Client: My target is a four helix bundle protein from Salmondvirus: MNKLRTQAQARKLWLDFIAFKLELDRVKRPNAAITEMSDKICAMYRAISSEKYKTALKLGEEVLAVSIQYKARYEKDALQFLKLCNLAGEVVRGLKK

My starting antibody Fv, numbered sequentially along each chain, is: VH: QVQLVQSGAEVKKPGSSVKVSCKASGGNFKRNDISWVRQAPGQGLEWMGGIFPYVKMENYAQKFQGRVTITADESTSTAYMELSSLRSEDTAVYYCARVYIRLNNYDGFDIWGQGTMVTVSS VL: DIQMTQSPSTLSASVGDRVTITCRASQSVYNYLAWYQQKPGKAPKLLIYKASNLQSGVPSRFSGSGSGTEFTLTISSLQPDDFATYYCQQDLVMPITFGGGTKVEIK

The predicted pose of the binder on its target:
């Protein structure tokens, strides 16, 4: 595992996902799946930062599992969500190495 | 204009505690990832820890773990840093600084408070 | 922890000189590096983020370059306002760490 790359990607995912959730909240489009993903991404990043990589991998896989529950109504939200899910996939692949 | 305004200078005795405030004005407080950085006289910058209040996530440098507590109050847009068991080597200027969280986040502390001098002397 | 080493620790220069400051990371930080300027009695000011991006409001004579473990801050033509201490900082991993600083003094 390239630890530094995985941590950098997890940090980017964490911050961008928070920004996405905050924007949805601002425009009155909150979603339970997004909230659950945000919480798990935060926990995953904390686990990576503590070098608890098995815990982080489990959380990352849960993020991907929850992701199928979100169905964006607007193209802008769908495109941003896809970008975030792709980044989450990169983090999970990094943790598996 | 976005500003971070800190509480005033303090003179403390060894063994006591200090709590420094950092009030954010302007912008959306939820988007501030706030860190505390100190600088002893004539020395460099030392990161102590930080808090992202929206997700209630705090991190501390190992050196300060157990002595520093960083908190935030969203209702007043204020972050706090409390350092306990003060020693003379804790004499420093204490800064708060923020990274603003938005899509395509840019690294860096783009806004700093004015600094708070804490002097620890017997 | 990622250690950031700056060189030189002190640099004497004249107005108009091209000034180059180097920052070395103990492990690759990719491009997750920022540069700050600090004047006595004042808070640091962000100059460069992500190794090479100029912060809004910073004069174009400042530039940053490098990636991985070696980074450079360049001032193309030193001005009187530029006599200050400069710090690099990595933001890839916690804890956030700064270089020891480079003081740019008048020659």
């Amino acid at each position: 595992m390239n630890k530094l790359r995985t941590q950098a990607q997890a940090r980017k995912l964490w911050l961008d996902f928070i920004a996405f959730k905050l924007e949805l909240d601002r425009v009155k489009r909150p979603n339970a799946a997004i909230t659950e993903m945000s919480d798990k991404i935060c926990a995953m990043y904390r686990a990576i930062s503590s070098e608890k990589y098995k815990t982080a991998l489990k959380l990352g896989e849960e993020v991907l599992a929850v992701s199928i529950q979100y169905k964006a109504r607007y193209e802008k939200d769908a495109l941003q969500f896809l970008k975030l899910c792709n980044l989450a996939g990169e983090v999970v692949r990094g943790l598996k190495k | 204009q976005v500003q971070l305004v800190q509480s005033g200078a303090e003179v403390k005795k060894p063994g006591s505690s200090v709590k420094v405030s950092c009030k954010a004005s302007g912008g959306n407080f939820k988007r501030n990832d706030i860190s505390w950085v100190r600088q002893a006289p004539g020395q460099g910058l030392e990161w102590m820890g930080g808090i992202f209040p929206y997700v209630k996530m705090e991190n501390y440098a190992q050196k300060f773990q157990g002595r520093v507590t960083i908190t935030a109050d969203e209702s007043t847009s204020t972050a706090y840093m409390e350092l306990s068991s003060l020693r003379s080597e804790d004499t420093a200027v204490y800064y708060c600084a923020r990274v603003y969280i938005r899509l395509n986040n840019y690294d860096g502390f783009d806004i700093w408070g004015q600094g708070t001098m804490v002097t620890v002397s017997s | 922890d990622i250690q950031m080493t700056q060189s030189p620790s002190t640099l004497s220069a004249s107005v108009g000189d091209r000034v180059t400051i180097t920052c070395r990371a103990s492990q690759s930080v990719y491009n997750y590096l920022a540069w700050y300027q600090q004047k006595p009695g004042k808070a640091p000011k962000l100059l460069i983020y992500k190794a090479s991006n100029l912060q809004s409001g910073v004069p174009s004579r400042f530039s940053g370059s490098g990636s991985g473990t070696e980074f450079t801050l360049t001032i193309s033509s030193l001005q009187p306002d530029d006599f200050a201490t400069y710090y690099c900082q990595q933001d890839l991993v916690m804890p956030i760490t700064f270089g020891g600083g480079t003081k740019v003094e008048i020659k």

Consultant: Every structure and binding outcome here is computed, not measured.

Client: Does the heavy Y54W variant represent an improvement in binding?

Consultant: No, a large predicted regression. Y54, in CDR-H2, rests against target I18 and L22 and hydrogen-bonds to target K21 and D25. Tryptophan leaves no reliable pose, perhaps because it is bulkier and lacks the hydroxyl.

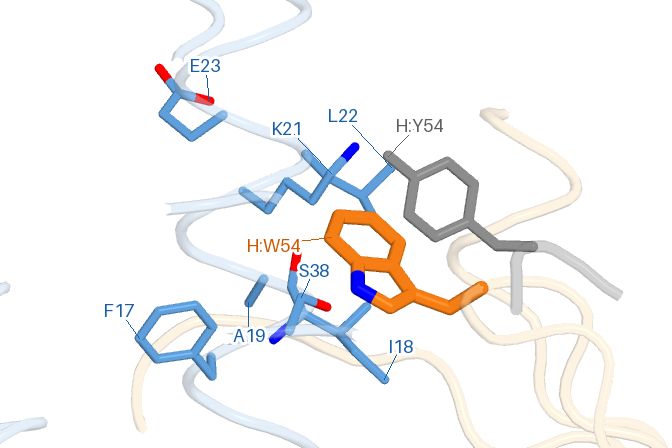
Heavy Y54W overlaid on the earlier pose near target I18, K21 and L22, with the old side chain gray, the new one orange and target residues blue. Here and below, any dashes link polar atoms that lie close in one sampled model; the text counts only contacts that most of the models share.

Client: Heavy R31G/N105F: good idea or bad idea for binding?

Consultant: Bad idea; predicted binding drops sharply. R31, in CDR-H1, lies against target L22 and forms a salt bridge with target E23, while N105, in CDR-H3, only grazes target D16. The variant's placement is uncertain. Losing the salt bridge could matter, but neither mutation is tested alone.

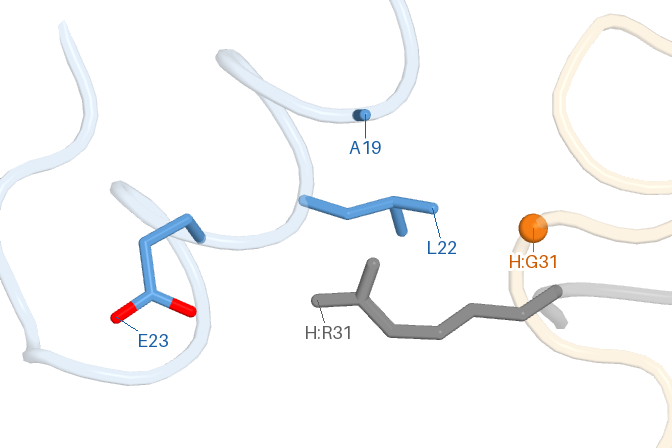
Heavy R31G overlaid on the earlier pose, beside target A19, L22 and E23.

Client: Judge heavy M57S: does binding drop?

Consultant: Yes, it is predicted to drop steeply, with no dependable pose. M57, in CDR-H2, nestles among target W14, C42, Y45 and R46. Serine is probably too short and polar to fill that largely hydrophobic site.

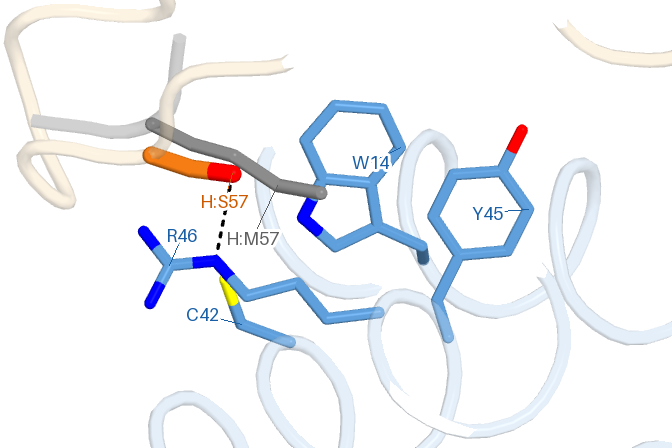
Heavy M57S with target W14, C42, Y45 and R46.

Client: Consider heavy N104T. Does it raise, lower or preserve binding?

Consultant: It lowers predicted binding greatly and leaves the pose unresolved. N104, in CDR-H3, merely brushes target D16, so contacts don't explain this. Threonine's branching near the backbone might disturb the loop.

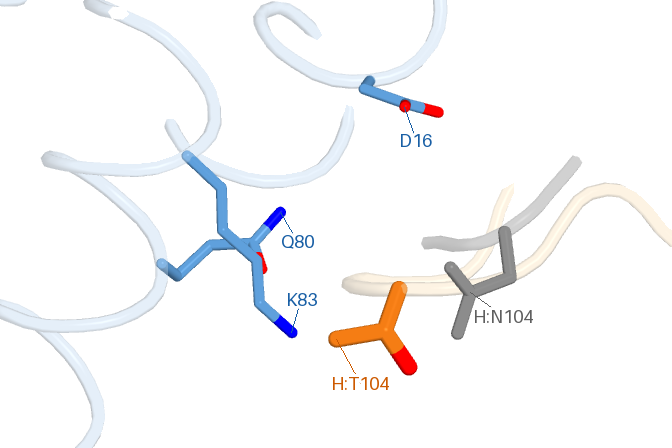
Heavy N104T near target D16, Q80 and K83.

Client: Does the antibody bind better with heavy Y54I?

Consultant: No, far worse in the prediction, and it finds no convincing placement. Isoleucine is hydrophobic but cannot make tyrosine's hydrogen bonds to target K21 and D25. Taken with tryptophan, this suggests the site needs both tyrosine's shape and its hydroxyl.

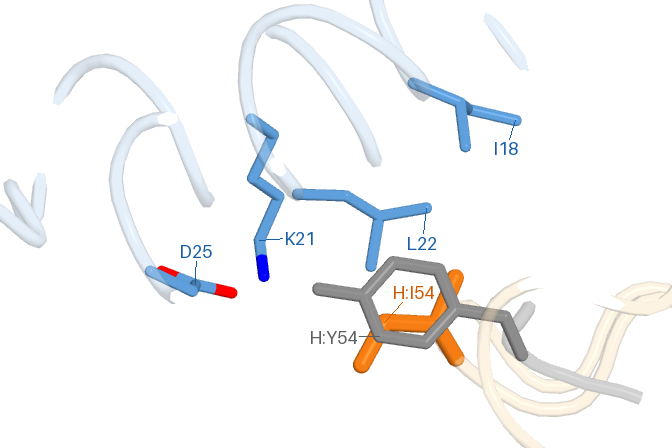
Heavy Y54I with target I18, K21, L22 and D25.

Client: Is heavy M57V/D107Q an improvement?

Consultant: No, a predicted regression, without a trustworthy pose. D107, in CDR-H3, has no lasting target contact to lose. Valine, like serine, may lack methionine's reach toward target W14 and C42, though this step cannot separate the two mutations.

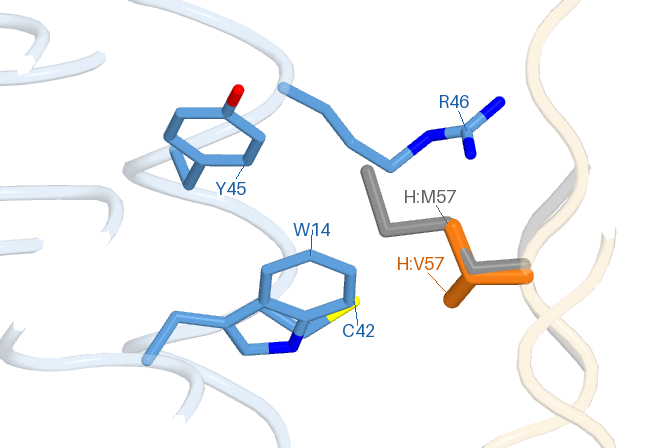
Heavy M57V among target W14, C42, Y45 and R46.

Client: Light M94T: good idea or bad?

Consultant: Good idea; predicted affinity rises, making this the best design so far. In CDR-L3, M94 skims target Y45, and threonine skims target Q7 and R11 as well. Elsewhere, heavy F52 meets target L15, heavy Y106 hydrogen-bonds to target D16, and light I2 meets target L4. The smaller side chain may let both chains settle closer.

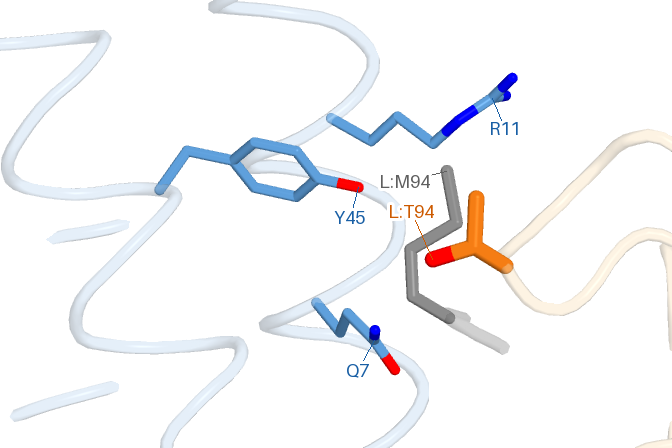
Light M94T near target Q7, R11 and Y45.

Client: With that carried forward, judge heavy N104G: does binding drop?

Consultant: Yes, it drops in the model. Asparagine now lightly touches target D16 and Q80, whereas glycine makes a backbone hydrogen bond to target D16. That bond evidently doesn't compensate. Since threonine also loses, asparagine may support a loop shape that neither replacement holds.

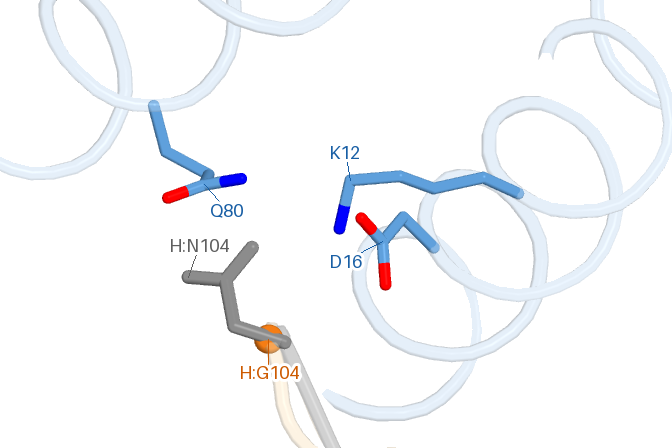
Heavy N104G with target K12, D16 and Q80.

Client: Consider heavy L103R. What does it do to binding?

Consultant: It lowers predicted binding drastically, and no credible pose emerges. L103, in CDR-H3, sits against target A19, F20 and Q80. Putting a charge on that mostly nonpolar patch is probably costly.

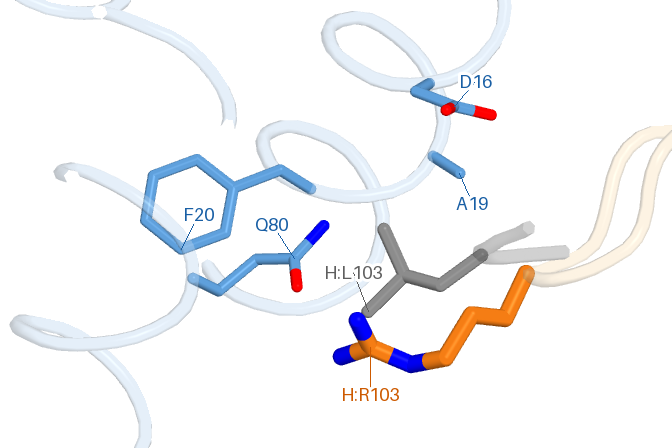
Heavy L103R beside target D16, A19, F20 and Q80.

Client: Is binding better with light V93T?

Consultant: No, it is predicted to be worse. V93, in CDR-L3, fits against target L4, Q7 and A8. Threonine trades that packing for a hydrogen bond to target Q7. The side chains are similar in shape, so the site appears to prefer a methyl to a hydroxyl.

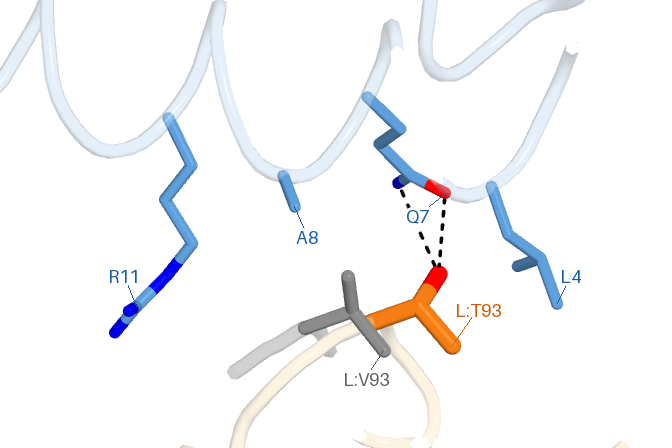
Light V93T with target L4, Q7, A8 and R11.

Client: Does heavy Y106R represent an improvement?

Consultant: Yes, a large predicted improvement, and it becomes the best design so far. Y106, in CDR-H3, leans on target L15 and D16 and hydrogen-bonds to target D16 and the backbone of target K12. Arginine keeps only the L15 contact and approaches target R11, a like charge. Heavy F52 also loses target L15, heavy M57 loses target Y45, and heavy K56 loses a backbone hydrogen bond to target R46. These contacts don't account for the gain.

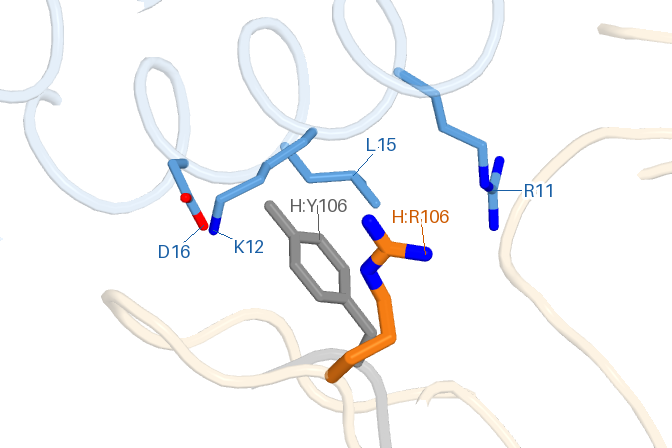
Heavy Y106R among target R11, K12, L15 and D16.

Client: On top of that, heavy D33L with light L92Y: good idea or bad?

Consultant: Good idea; computed affinity rises, and both join the best design so far. Heavy D33, in CDR-H1, grazes target L15, and leucine grazes target R11 too. Light 92, in CDR-L3, covers target A8 before and after, while heavy F52 regains target L15. Removing a charge beside that leucine may help, but neither mutation can take the credit alone.

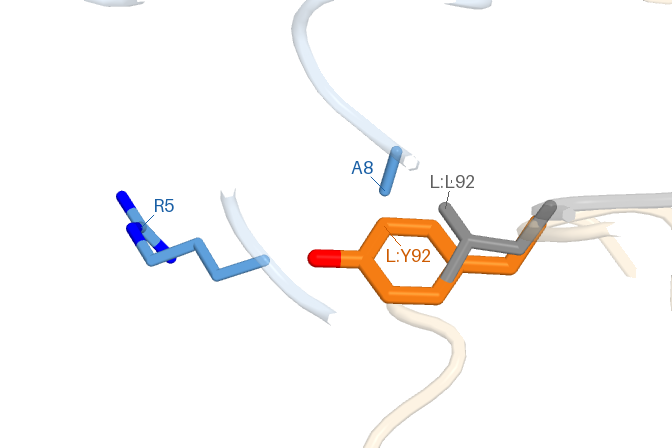
Light L92Y beside target R5 and A8.

Client: Judge heavy I101L: does binding drop?

Consultant: No, predicted binding holds steady, and the mutation is not kept. I101, in CDR-H3, contacts target A19, and leucine extends to target L15 and I18. Heavy L33 also settles on target L15, while light T94 and the backbone of light D91 engage target R11. Extra contacts need not bring a gain.

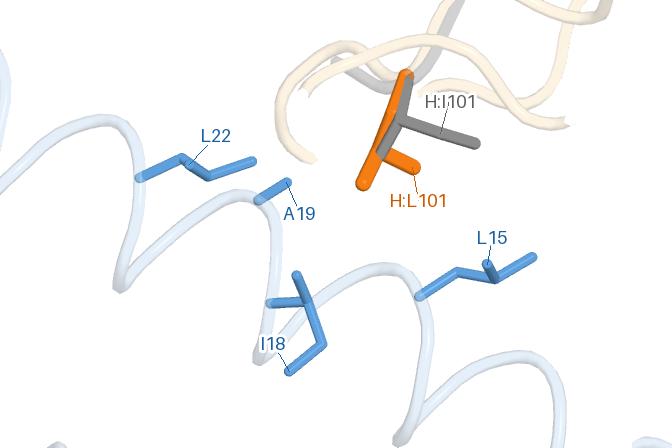
Heavy I101L with target L15, I18, A19 and L22.

Client: Consider heavy F52A. Does it raise, lower or preserve binding?

Consultant: It preserves it in the prediction, so F52 stays. This CDR-H2 ring spans target W14, L15 and I18, while alanine reaches only W14. Neighbors may compensate: heavy L33 gains packing with target W14, heavy Y54 with target K21, and heavy M57 with target Y45.

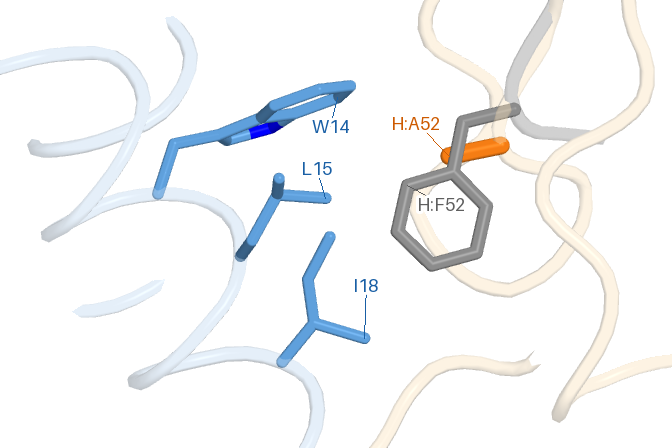
Heavy F52A near target W14, L15 and I18.

Client: Does the antibody bind better with heavy F52Y?

Consultant: No, about the same by prediction, and it isn't adopted. Tyrosine keeps the contacts with target W14, L15 and I18, although heavy R106 slips off target L15. The position seems to accept both small and aromatic side chains.

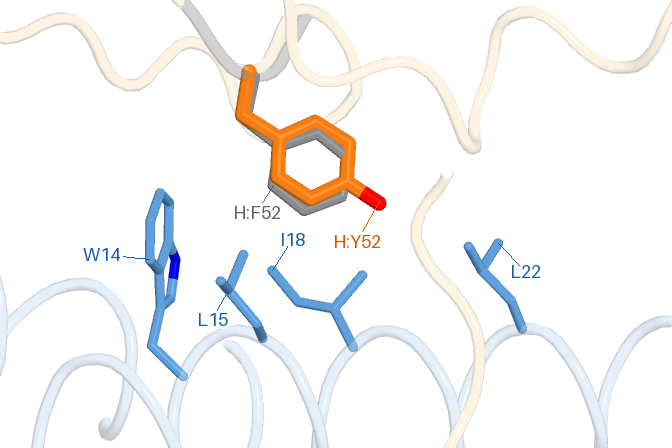
Heavy F52Y with target W14, L15, I18 and L22.

Client: Is light Y92K an improvement?

Consultant: No; modelled binding is neither better nor worse, so tyrosine remains. Lysine still lies against target A8, presumably through its hydrocarbon stem, while heavy F52 loses target L15. A ring looks unnecessary here.

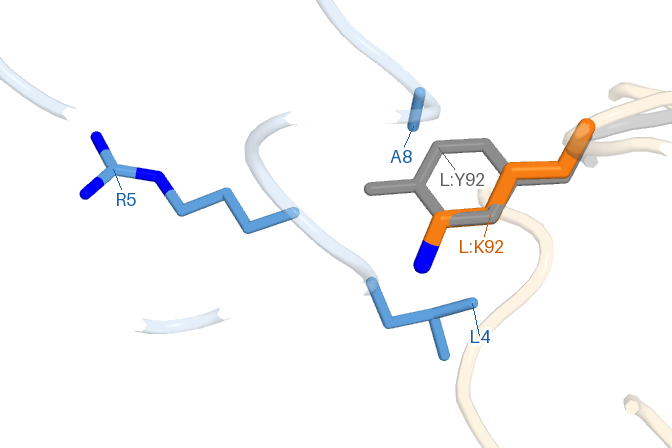
Light Y92K near target L4, R5 and A8.

Client: Heavy L103F: good idea or bad?

Consultant: Neither, really. Predicted binding holds steady, and leucine stays. Phenylalanine keeps target Q80 but exchanges target A19 and F20 for D16, K83 and L84. Heavy N104 switches its hydrogen bond from target Q80 to K12, heavy I101 gains target L15, and heavy R31 moves away from the like-charged target R26. Given arginine's result, being nonpolar seems more important here than exact shape.

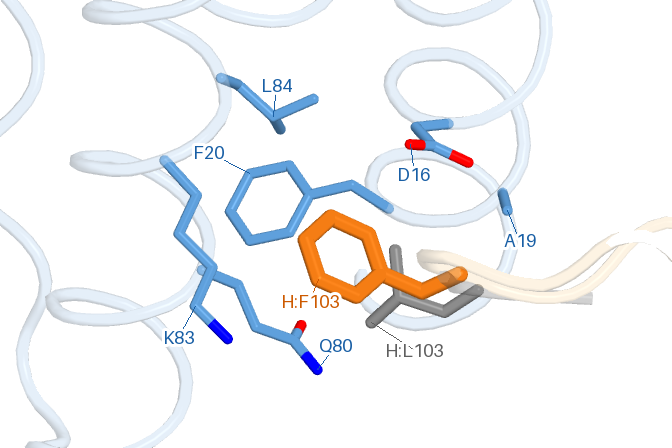
Heavy L103F among target D16, A19, F20, Q80, K83 and L84.

Client: Which design comes out best overall?

Consultant: The one carrying heavy D33L/Y106R and light L92Y/M94T. It has a confidently modelled interface and is predicted to bind far better than the start. Its sequence is: VH: QVQLVQSGAEVKKPGSSVKVSCKASGGNFKRNLISWVRQAPGQGLEWMGGIFPYVKMENYAQKFQGRVTITADESTSTAYMELSSLRSEDTAVYYCARVYIRLNNRDGFDIWGQGTMVTVSS VL: DIQMTQSPSTLSASVGDRVTITCRASQSVYNYLAWYQQKPGKAPKLLIYKASNLQSGVPSRFSGSGSGTEFTLTISSLQPDDFATYYCQQDYVTPITFGGGTKVEIK

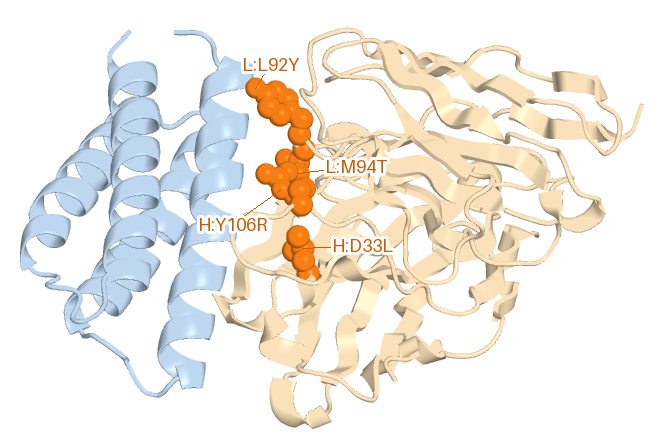
The whole final complex, with the target pale blue, the antibody pale orange and the side chains changed from the start as orange spheres.

Client: What does this target want from a binder?

Consultant: The predictions favor hydrophobic coverage of its helical face, with polar contacts alongside. On the heavy chain, that means tyrosine at 54 for target I18, K21 and L22, a long nonpolar methionine at 57 for target W14 and C42, and leucine or phenylalanine at 103 near target Q80. They also favor asparagine at heavy 104 and arginine at heavy 106, for reasons that remain unclear.

On the light chain, they favor valine at 93 against target L4, Q7 and A8, and a small threonine at 94. Salt bridges from heavy R31 to target E23 and light D91 to target R11 persist, though neither is tested in isolation. Heavy 52, heavy 101 and light 92 tolerate the replacements tried.

The changes to avoid, by these predictions, are replacing heavy Y54 or N104, shortening heavy M57, putting arginine at heavy 103, and trading light V93's packing for a hydrogen bond.